The target is competence protein ComGF from Bacillus subtilis.

Target sequence: MLISGSLAAIIHLFLSRQQEHDGFTQQEWMISIEQMMNECKESQAVKTAEHGSVLICTNLSGQDIRFDIYHSMIRKRVDGKGHVPILDHITAMKADIENGVVLLKIESEDQKVYQTAFPVYSYLGGG

Starting binder sequence: SKEEEIEKLFDEVRKLNKKLEEAKDEKEKKKIRKEIQKTSNKAFVKIGLVGVELHRKEGIKAKDFFMKMQARLNAILEENPEYNKVRFNQ

Co-folded model of the target and the binder:
Amino acid sequence: MLISGSLAAIIHLFLSRQQEHDGFTQQEWMISIEQMMNECKESQAVKTAEHGSVLICTNLSGQDIRFDIYHSMIRKRVDGKGHVPILDHITAMKADIENGVVLLKIESEDQKVYQTAFPVYSYLGGG
Amino acid sequence: SKEEEIEKLFDEVRKLNKKLEEAKDEKEKKKIRKEIQKTSNKAFVKIGLVGVELHRKEGIKAKDFFMKMQARLNAILEENPEYNKVRFNQ
């Protein structure tokens, strides 16, 4: 079975264009940010764990909403229970909290980095 | 204005991208990459804080502002291959 050089080049170009979708889409990213922001923005407390690979928001009901990486996805757990997928095709996540704002970096399986930040209306430690 | 402050931070990141491209010494490159991280973090924080204020006044416009401004900043950072090498770990 032989594939000519011009046919192989055409197949390669077609496959290269289709691989732009190997990670997650921009729409999936935006939906995921909105989900995470909605859980955390009105929480009473926010912290990170595991050197920023875990983000924990304690909601007004006192539940701990945990976001971490599980089998190449960001998942949500509530009080250590459940497995709610938030975003797939993730190799790593890093969260930091600065001046009441969560700074979040995500690395996709296609090695592209996405960053976002979202506010936490309340803050730890009172005031 | 508050949007003007964000635009100034974007321009500062663009200037730092150019300085990094022109830098020849690895010690200087490391210093500039740290400045890019610091400045871009300020911009992300500022976008978030302005978004809170807009949310209080015009909830639907706050989401649009937030997403558009973050996409613009991510695009500016993505244009810089010398920064993108270390971006996740910076």
């Amino acid at each position: 079975m032989l594939i000519s050089g011009s046919l192989a080049a055409i197949i390669h170009l077609f496959l290269s264009r289709q691989q732009e979708h190997d990670g997650f889409t921009q729409q999936e990213w935006m939906i995921s940010i909105e989900q995470m922001m909605n859980e955390c923005k009105e929480s009473q407390a926010v912290k990170t764990a595991e050197h920023g690979s875990v983000l924990i928001c304690t909601n007004l009901s006192g539940q701990d909403i945990r976001f971490d990486i599980y089998h190449s996805m960001i998942r949500k757990r509530v009080d250590g229970k459940g497995h709610v997928p938030i975003l797939d095709h993730i190799t790593a996540m890093k969260a930091d909290i600065e001046n009441g704002v969560v700074l979040l970096k995500i690395e996709s399986e296609d090695q592209k980095v996405y960053q976002t930040a979202f506010p936490v209306y309340s803050y730890l430690g009172g005031g | 204005s508050k949007e003007e402050e964000i635009e100034k931070l974007f321009d500062e990141v663009r200037k730092l991208n150019k300085k990094l491209e022109e830098a020849k010494d690895e010690k200087e490159k490391k210093k500039i990459r740290k400045e890019i991280q610091k400045t871009s973090n300020k911009a992300f924080v500022k976008i978030g804080l302005v978004g809170v204020e807009l949310h209080r006044k015009e909830g639907i416009k706050a989401k649009d502002f937030f997403m558009k401004m973050q996409a613009r900043l991510n695009a500016i950072l993505e244009e810089n291959p010398e920064y993108n090498k270390v971006r996740f770990n910076q």

The structures and binding outcomes described here are computed predictions, with no experimental measurements behind them.

## Round 1: V52W and R87S

V52W, in the binder's helix 2, and R87S, in its C-terminal loop, probably weakened predicted binding. The bulky W52 kept target Y121 but exchanged P119 for L124. R87 had hydrogen-bonded to target K105 and Q115 and rested against V113, whereas the short serine only grazed K105. Either change could have been responsible, and neither was kept.

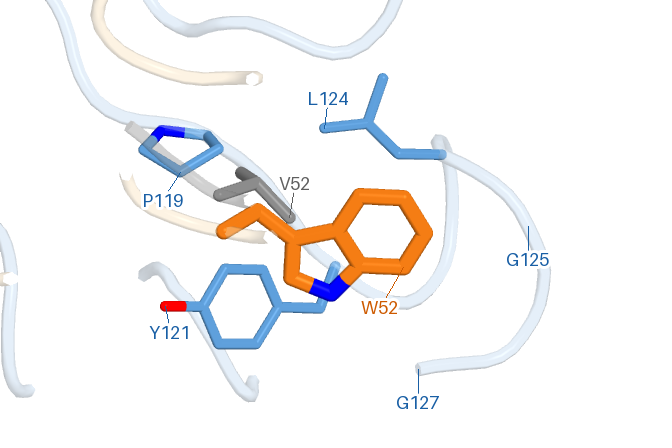
V52W near target P119, Y121 and L124, with the old side chain gray, the new one orange and target residues blue. These views use one predicted model apiece and draw its polar contacts as dashes; some don't hold up in repeat predictions, and the text doesn't count them.

## Round 2: V52I and H55F

With V52I and H55F, both in helix 2, the design ranked lower than the parent sequence. I52 kept target P119 and gained V101 and L124 but lost Y121. H55 had only brushed target K41, while F55 lay against Y121 and L124. These hydrophobic contacts came with a different pose and did not explain the decline. Both mutations were dropped.

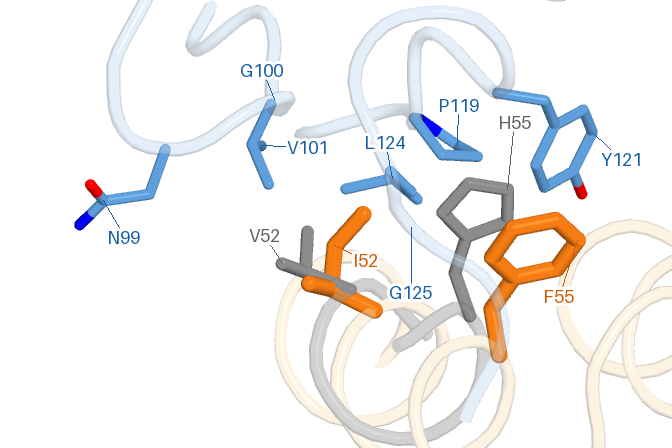
V52I and H55F near target V101, P119, Y121 and L124, with the old binder overlaid on the new pose.

## Round 3: F44V and Q70H

F44V in helix 2 and Q70H in helix 3 were together predicted to be very harmful. F44 had covered target strand residues Q115, T116 and A117, and Q70 had hydrogen-bonded to T116. The variant could not be placed reliably on the target and was discarded. Valine may have been too small to replace the ring, though histidine could also have contributed.

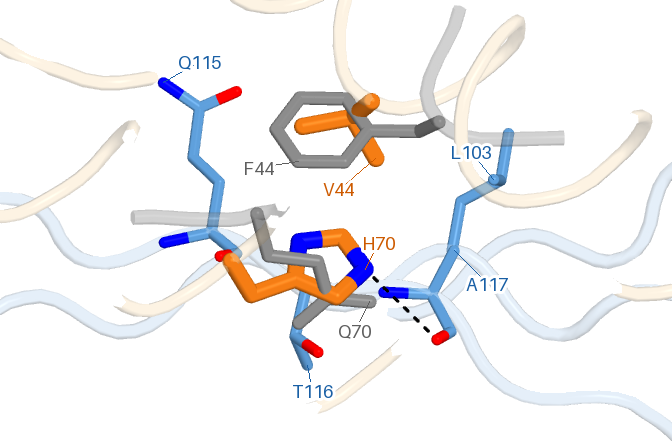
F44V and Q70H with target L103, Q115, T116 and A117.

## Round 4: F44I and Q70T

At the same positions, F44I and Q70T probably decreased predicted affinity. I44 retained phenylalanine's partners and added target L103, while T70 preserved the hydrogen bond to T116. However, the binder shifted, separating its N41 from target L103 and its V45 from V101. Keeping local contacts may not have preserved the wider fit, and the parent sequence stayed.

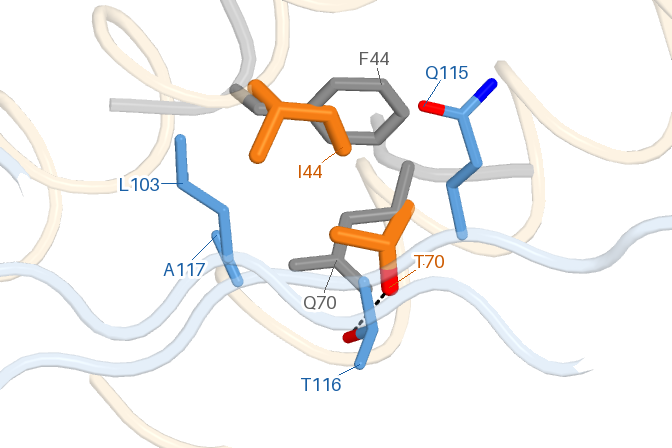
F44I and Q70T beside target L103, Q115, T116 and A117.

## Round 5: G48F and M67W

G48F in helix 2 and M67W in helix 3 left predicted affinity about the same. Glycine had scarcely reached target P119, whereas F48 packed against F118 and P119. W67 kept methionine's contact with target M30 and added I33. The extra hydrophobic contact brought no evident benefit, and neither mutation was retained.

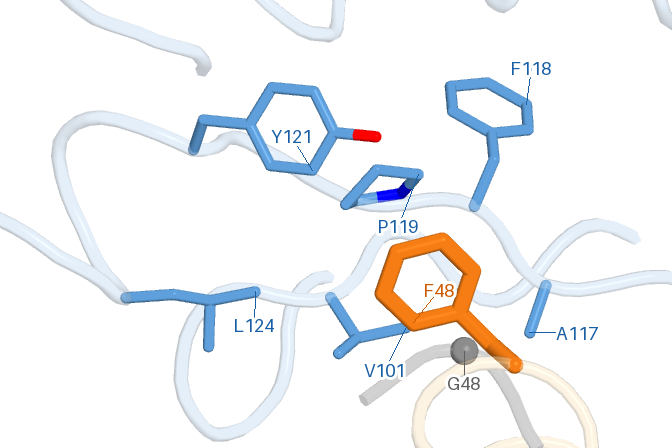
G48F near target V101, F118, P119 and Y121.

## Round 6: F44I, V45M and L49V

After three helix 2 mutations, F44I, V45M and L49V, predicted binding was far weaker. In the parent sequence, F44 had lain across the target strand, V45 had touched target V101, and L49 had no consistent partner. No reliable pose emerged, and the set was rejected. All three variants replacing F44 had fared poorly, suggesting that its ring mattered, although it was never changed alone.

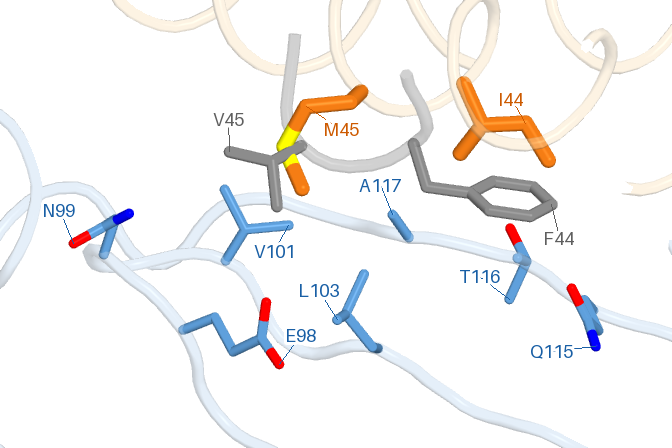
F44I and V45M with target V101, L103 and Q115 through A117.

## Round 7: Q70L and Q90E

Q70L and the C-terminal mutation Q90E were predicted to be harmless, leaving the rank essentially unchanged. Leucine's side chain cannot hydrogen-bond, and in a shifted pose it only skimmed target T116 and nearby residues. E90 lost glutamine's faint contacts with target K94 and K105. The bond to T116 therefore appeared dispensable, but the parent sequence was kept.

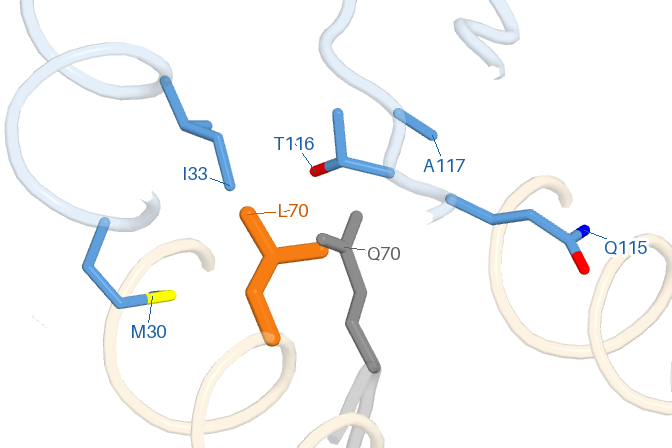
Q70L among target M30, I33, T116 and A117.

## Round 8: N74Q and R87D

Combining N74Q in helix 3 with R87D in the loop increased predicted affinity greatly. N74 had hydrogen-bonded to the backbone of target Q115, while the longer glutamine leaned on target helix residues Q26 and W29. D87 gave up arginine's network and barely reached target V113.

The binder shifted, and its Q37 and S40 formed hydrogen bonds with target Q115. This new seating may explain the gain, though neither mutation can be credited alone. Simply removing arginine had not been enough in round 1. Both mutations entered the parent sequence.

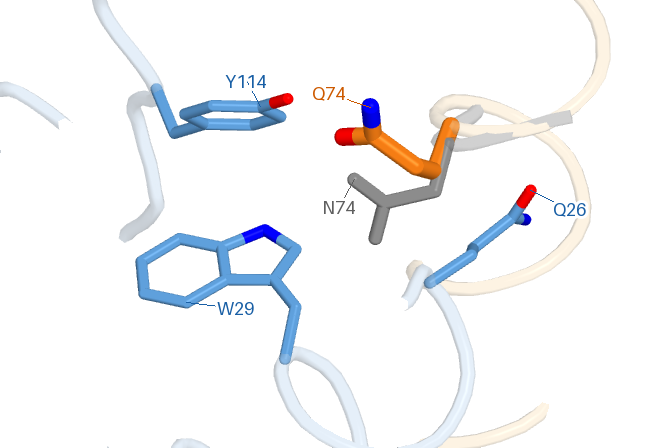
N74Q near target Q26, W29 and Y114, with the old binder overlaid on the new pose.

## Round 9: G48F, P81Q and N84V

A variant carrying G48F and the loop mutations P81Q and N84V ranked far lower than the new parent sequence. F48 reached target M37, K41, F118, P119 and Y121, and Q81 traded a backbone hydrogen bond with target K112 for a bond to V113. N84 had held target V113 through both backbone and side-chain hydrogen bonds, but V84 made neither, and the pose shifted.

Since G48F had been tolerated in round 5, the loop changes were plausible causes, though the ring may have suited this parent less well. None was kept.

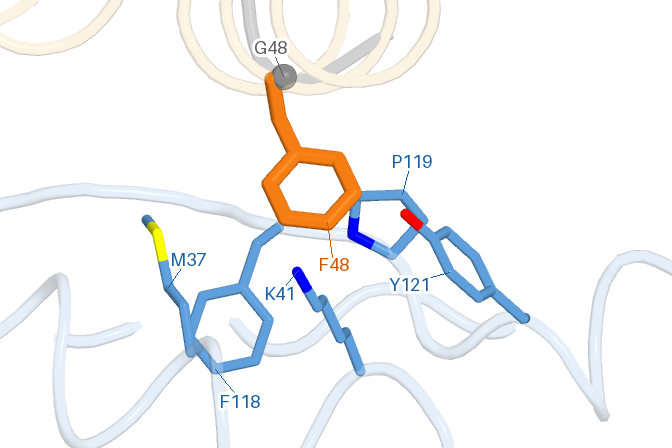
G48F near target M37, K41, F118, P119 and Y121, with the old binder overlaid on the new pose.

## Round 10: L49M, H55M and N84E

L49M and H55M in helix 2, together with N84E, made predicted binding much weaker. M49 loosened leucine's contact with target V101, while M55 stayed on Y121 as histidine had. E84 lost its hold on target K112 and V113, and the shifted binder also lost the bonds from its Q37 and S40 to target Q115. This again suggested that position 84 anchored the loop. The parent sequence remained.

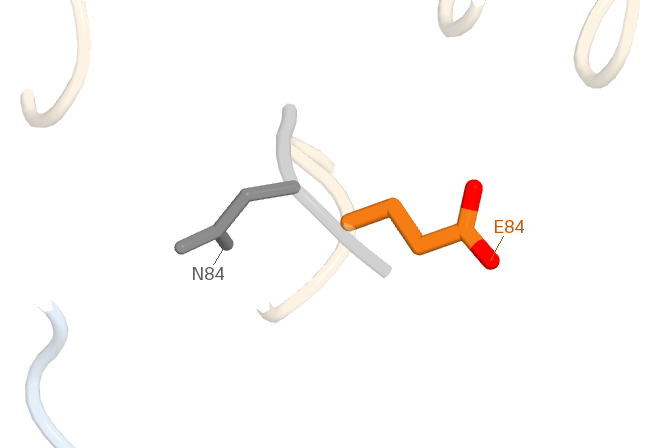
N84E, with the old binder overlaid on the new pose and no target residue close enough to draw.

## Round 11: N41M and V52K

N41M and V52K, both in helix 2, were predicted to be slightly helpful. Asparagine had hardly touched target L103 and Q115, whereas the longer, nonpolar methionine packed against both. K52 exchanged valine's contact with target P119 for Y121, whose ring can accommodate lysine's long hydrocarbon stem. Either contact might account for the small gain, and both mutations were carried forward.

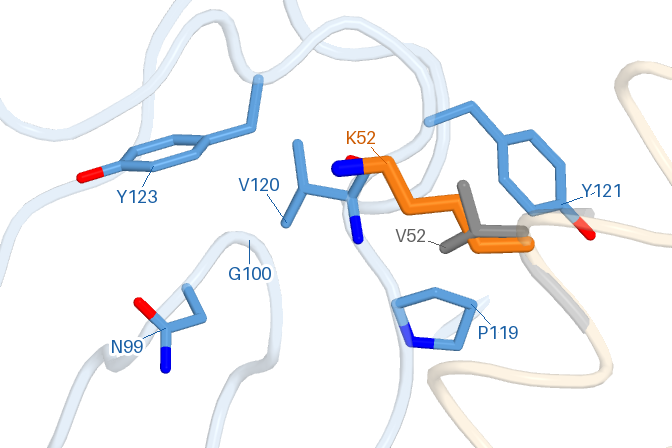
V52K near target P119, V120, Y121 and Y123.

## Round 12: A71H and P81Y

With A71H in helix 3 and P81Y in the loop, predicted affinity hardly moved. H71 packed against target M30, which alanine had only brushed, and Y81 replaced a faint contact with target K112 by reaching R17 and H21. Meanwhile, binder M67 and Q74 lost packing against the target helix. Gains and losses may have cancelled, and the pair was left behind.

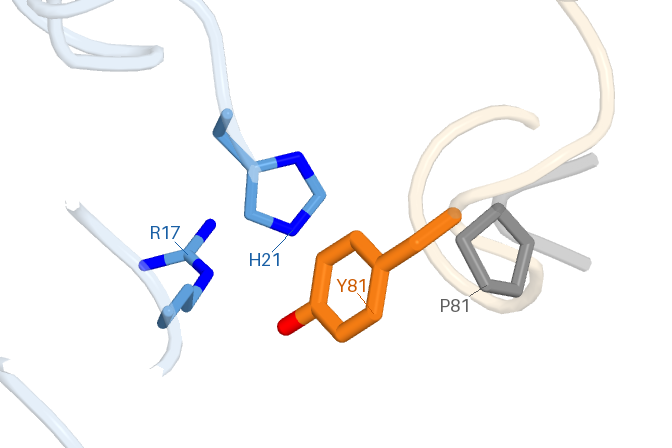
P81Y beside target R17 and H21.

## Round 13: K63D and F66A

The helix 3 mutations K63D and F66A ranked about level with the parent sequence. Reversing the charge at position 63 replaced a salt bridge to target E34 with one to K41 and added a hydrogen bond to Y121. F66 had touched target I33, M37, A117, F118 and P119, but alanine kept only M37. The new polar contacts may have offset that loss. Neither mutation was adopted.

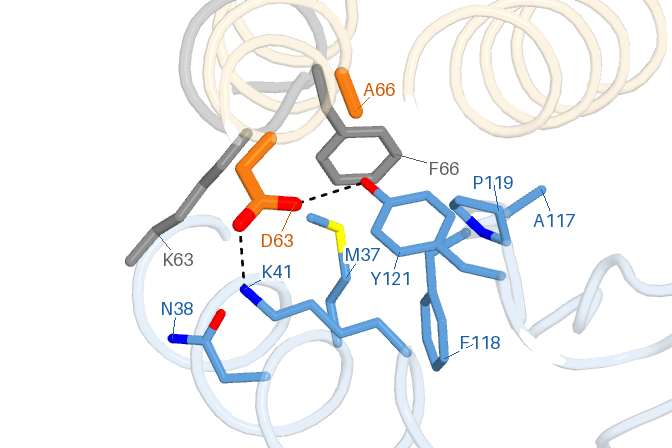
K63D and F66A near target M37, K41, F118 and Y121.

## Round 14: G48A, R56E and K63G

G48A and R56E in helix 2, with K63G in helix 3, increased predicted affinity slightly. Where glycine had made little contact, A48 placed a methyl group against target V101, F118 and P119. Position 56 had no steady partner before or after, and G63 surrendered the salt bridge to target E34. Alanine's close fit and preference for helices offered a plausible explanation, though its effect was not isolated. All three mutations were kept.

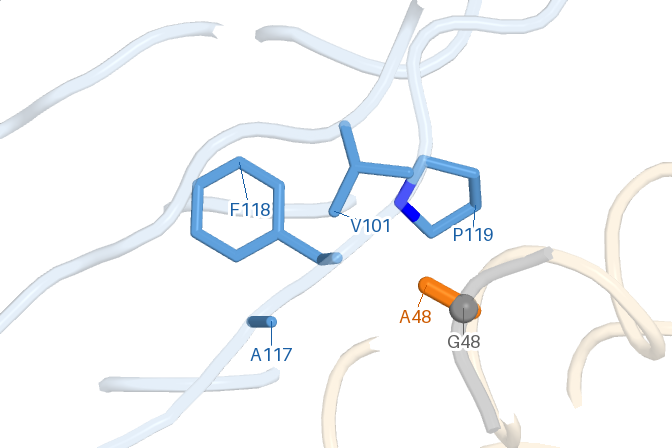
G48A beside target V101, A117, F118 and P119.

## Round 15: F66L, Q74H and N84W

F66L and Q74H in helix 3, with N84W in the loop, left predicted binding essentially unchanged. L66 covered less of the target than phenylalanine but kept M37 and P119. H74 exchanged a hydrogen bond to target Q115 for one to Q26 and packed against W29, M30 and I33.

W84 lost asparagine's side-chain bond but retained the backbone pairing with target V113 and contact with K112. That may be why this variant fared better than those carrying V84 or E84. The parent sequence was retained.

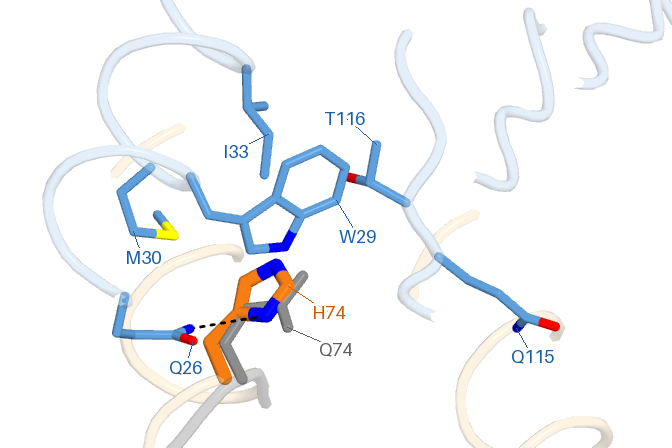
Q74H near target Q26, W29, M30, I33 and Q115.

## What the predictions favor

The best design came from round 14 and ranked far higher than the start, with a confidently predicted interface. It carried N41M, G48A, V52K, R56E, K63G, N74Q and R87D.

Final binder sequence: SKEEEIEKLFDEVRKLNKKLEEAKDEKEKKKIRKEIQKTSMKAFVKIALVGKELHEKEGIKAGDFFMKMQARLQAILEENPEYNKVDFNQ

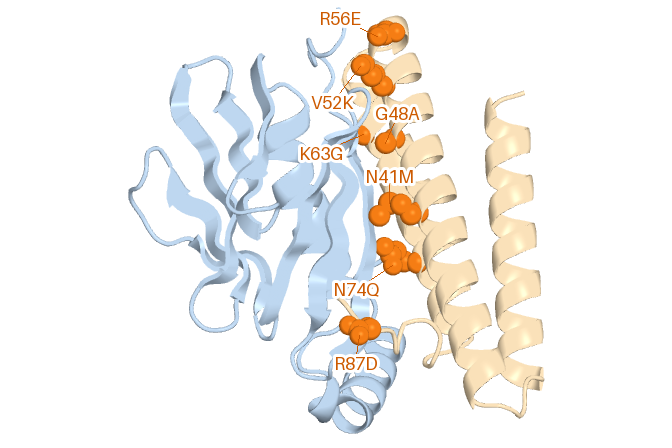
The final complex, with the target pale blue, the binder pale orange and side chains that differ from the start as orange spheres.

The predictions favor a binder whose helix 2 lies along the target's strands, with polar Q37 and S40 hydrogen-bonding to target Q115 and an aromatic F44 covering Q115 through A117. Nonpolar side chains at binder positions 41, 45 and 49 suit target L103 and V101. A small alanine fits at binder position 48, while K52 and H55 meet target Y121.

On binder helix 3, glutamine at 74 belonged to the most favorable pair of mutations, along with aspartate at loop position 87. Positions 63, 66, 67 and 70 each tolerated a substitution in at least one combination. In the loop, the models favor a residue at 84, such as asparagine, that preserves backbone pairing with target V113. Binder F88 spread across a broad target patch around K105, though it was never varied.

The predictions argue against replacing F44 with a smaller branched residue, detaching position 84 from the target strand, or assuming that more bulk means stronger binding. Because every round combined mutations, these individual preferences remain inferences.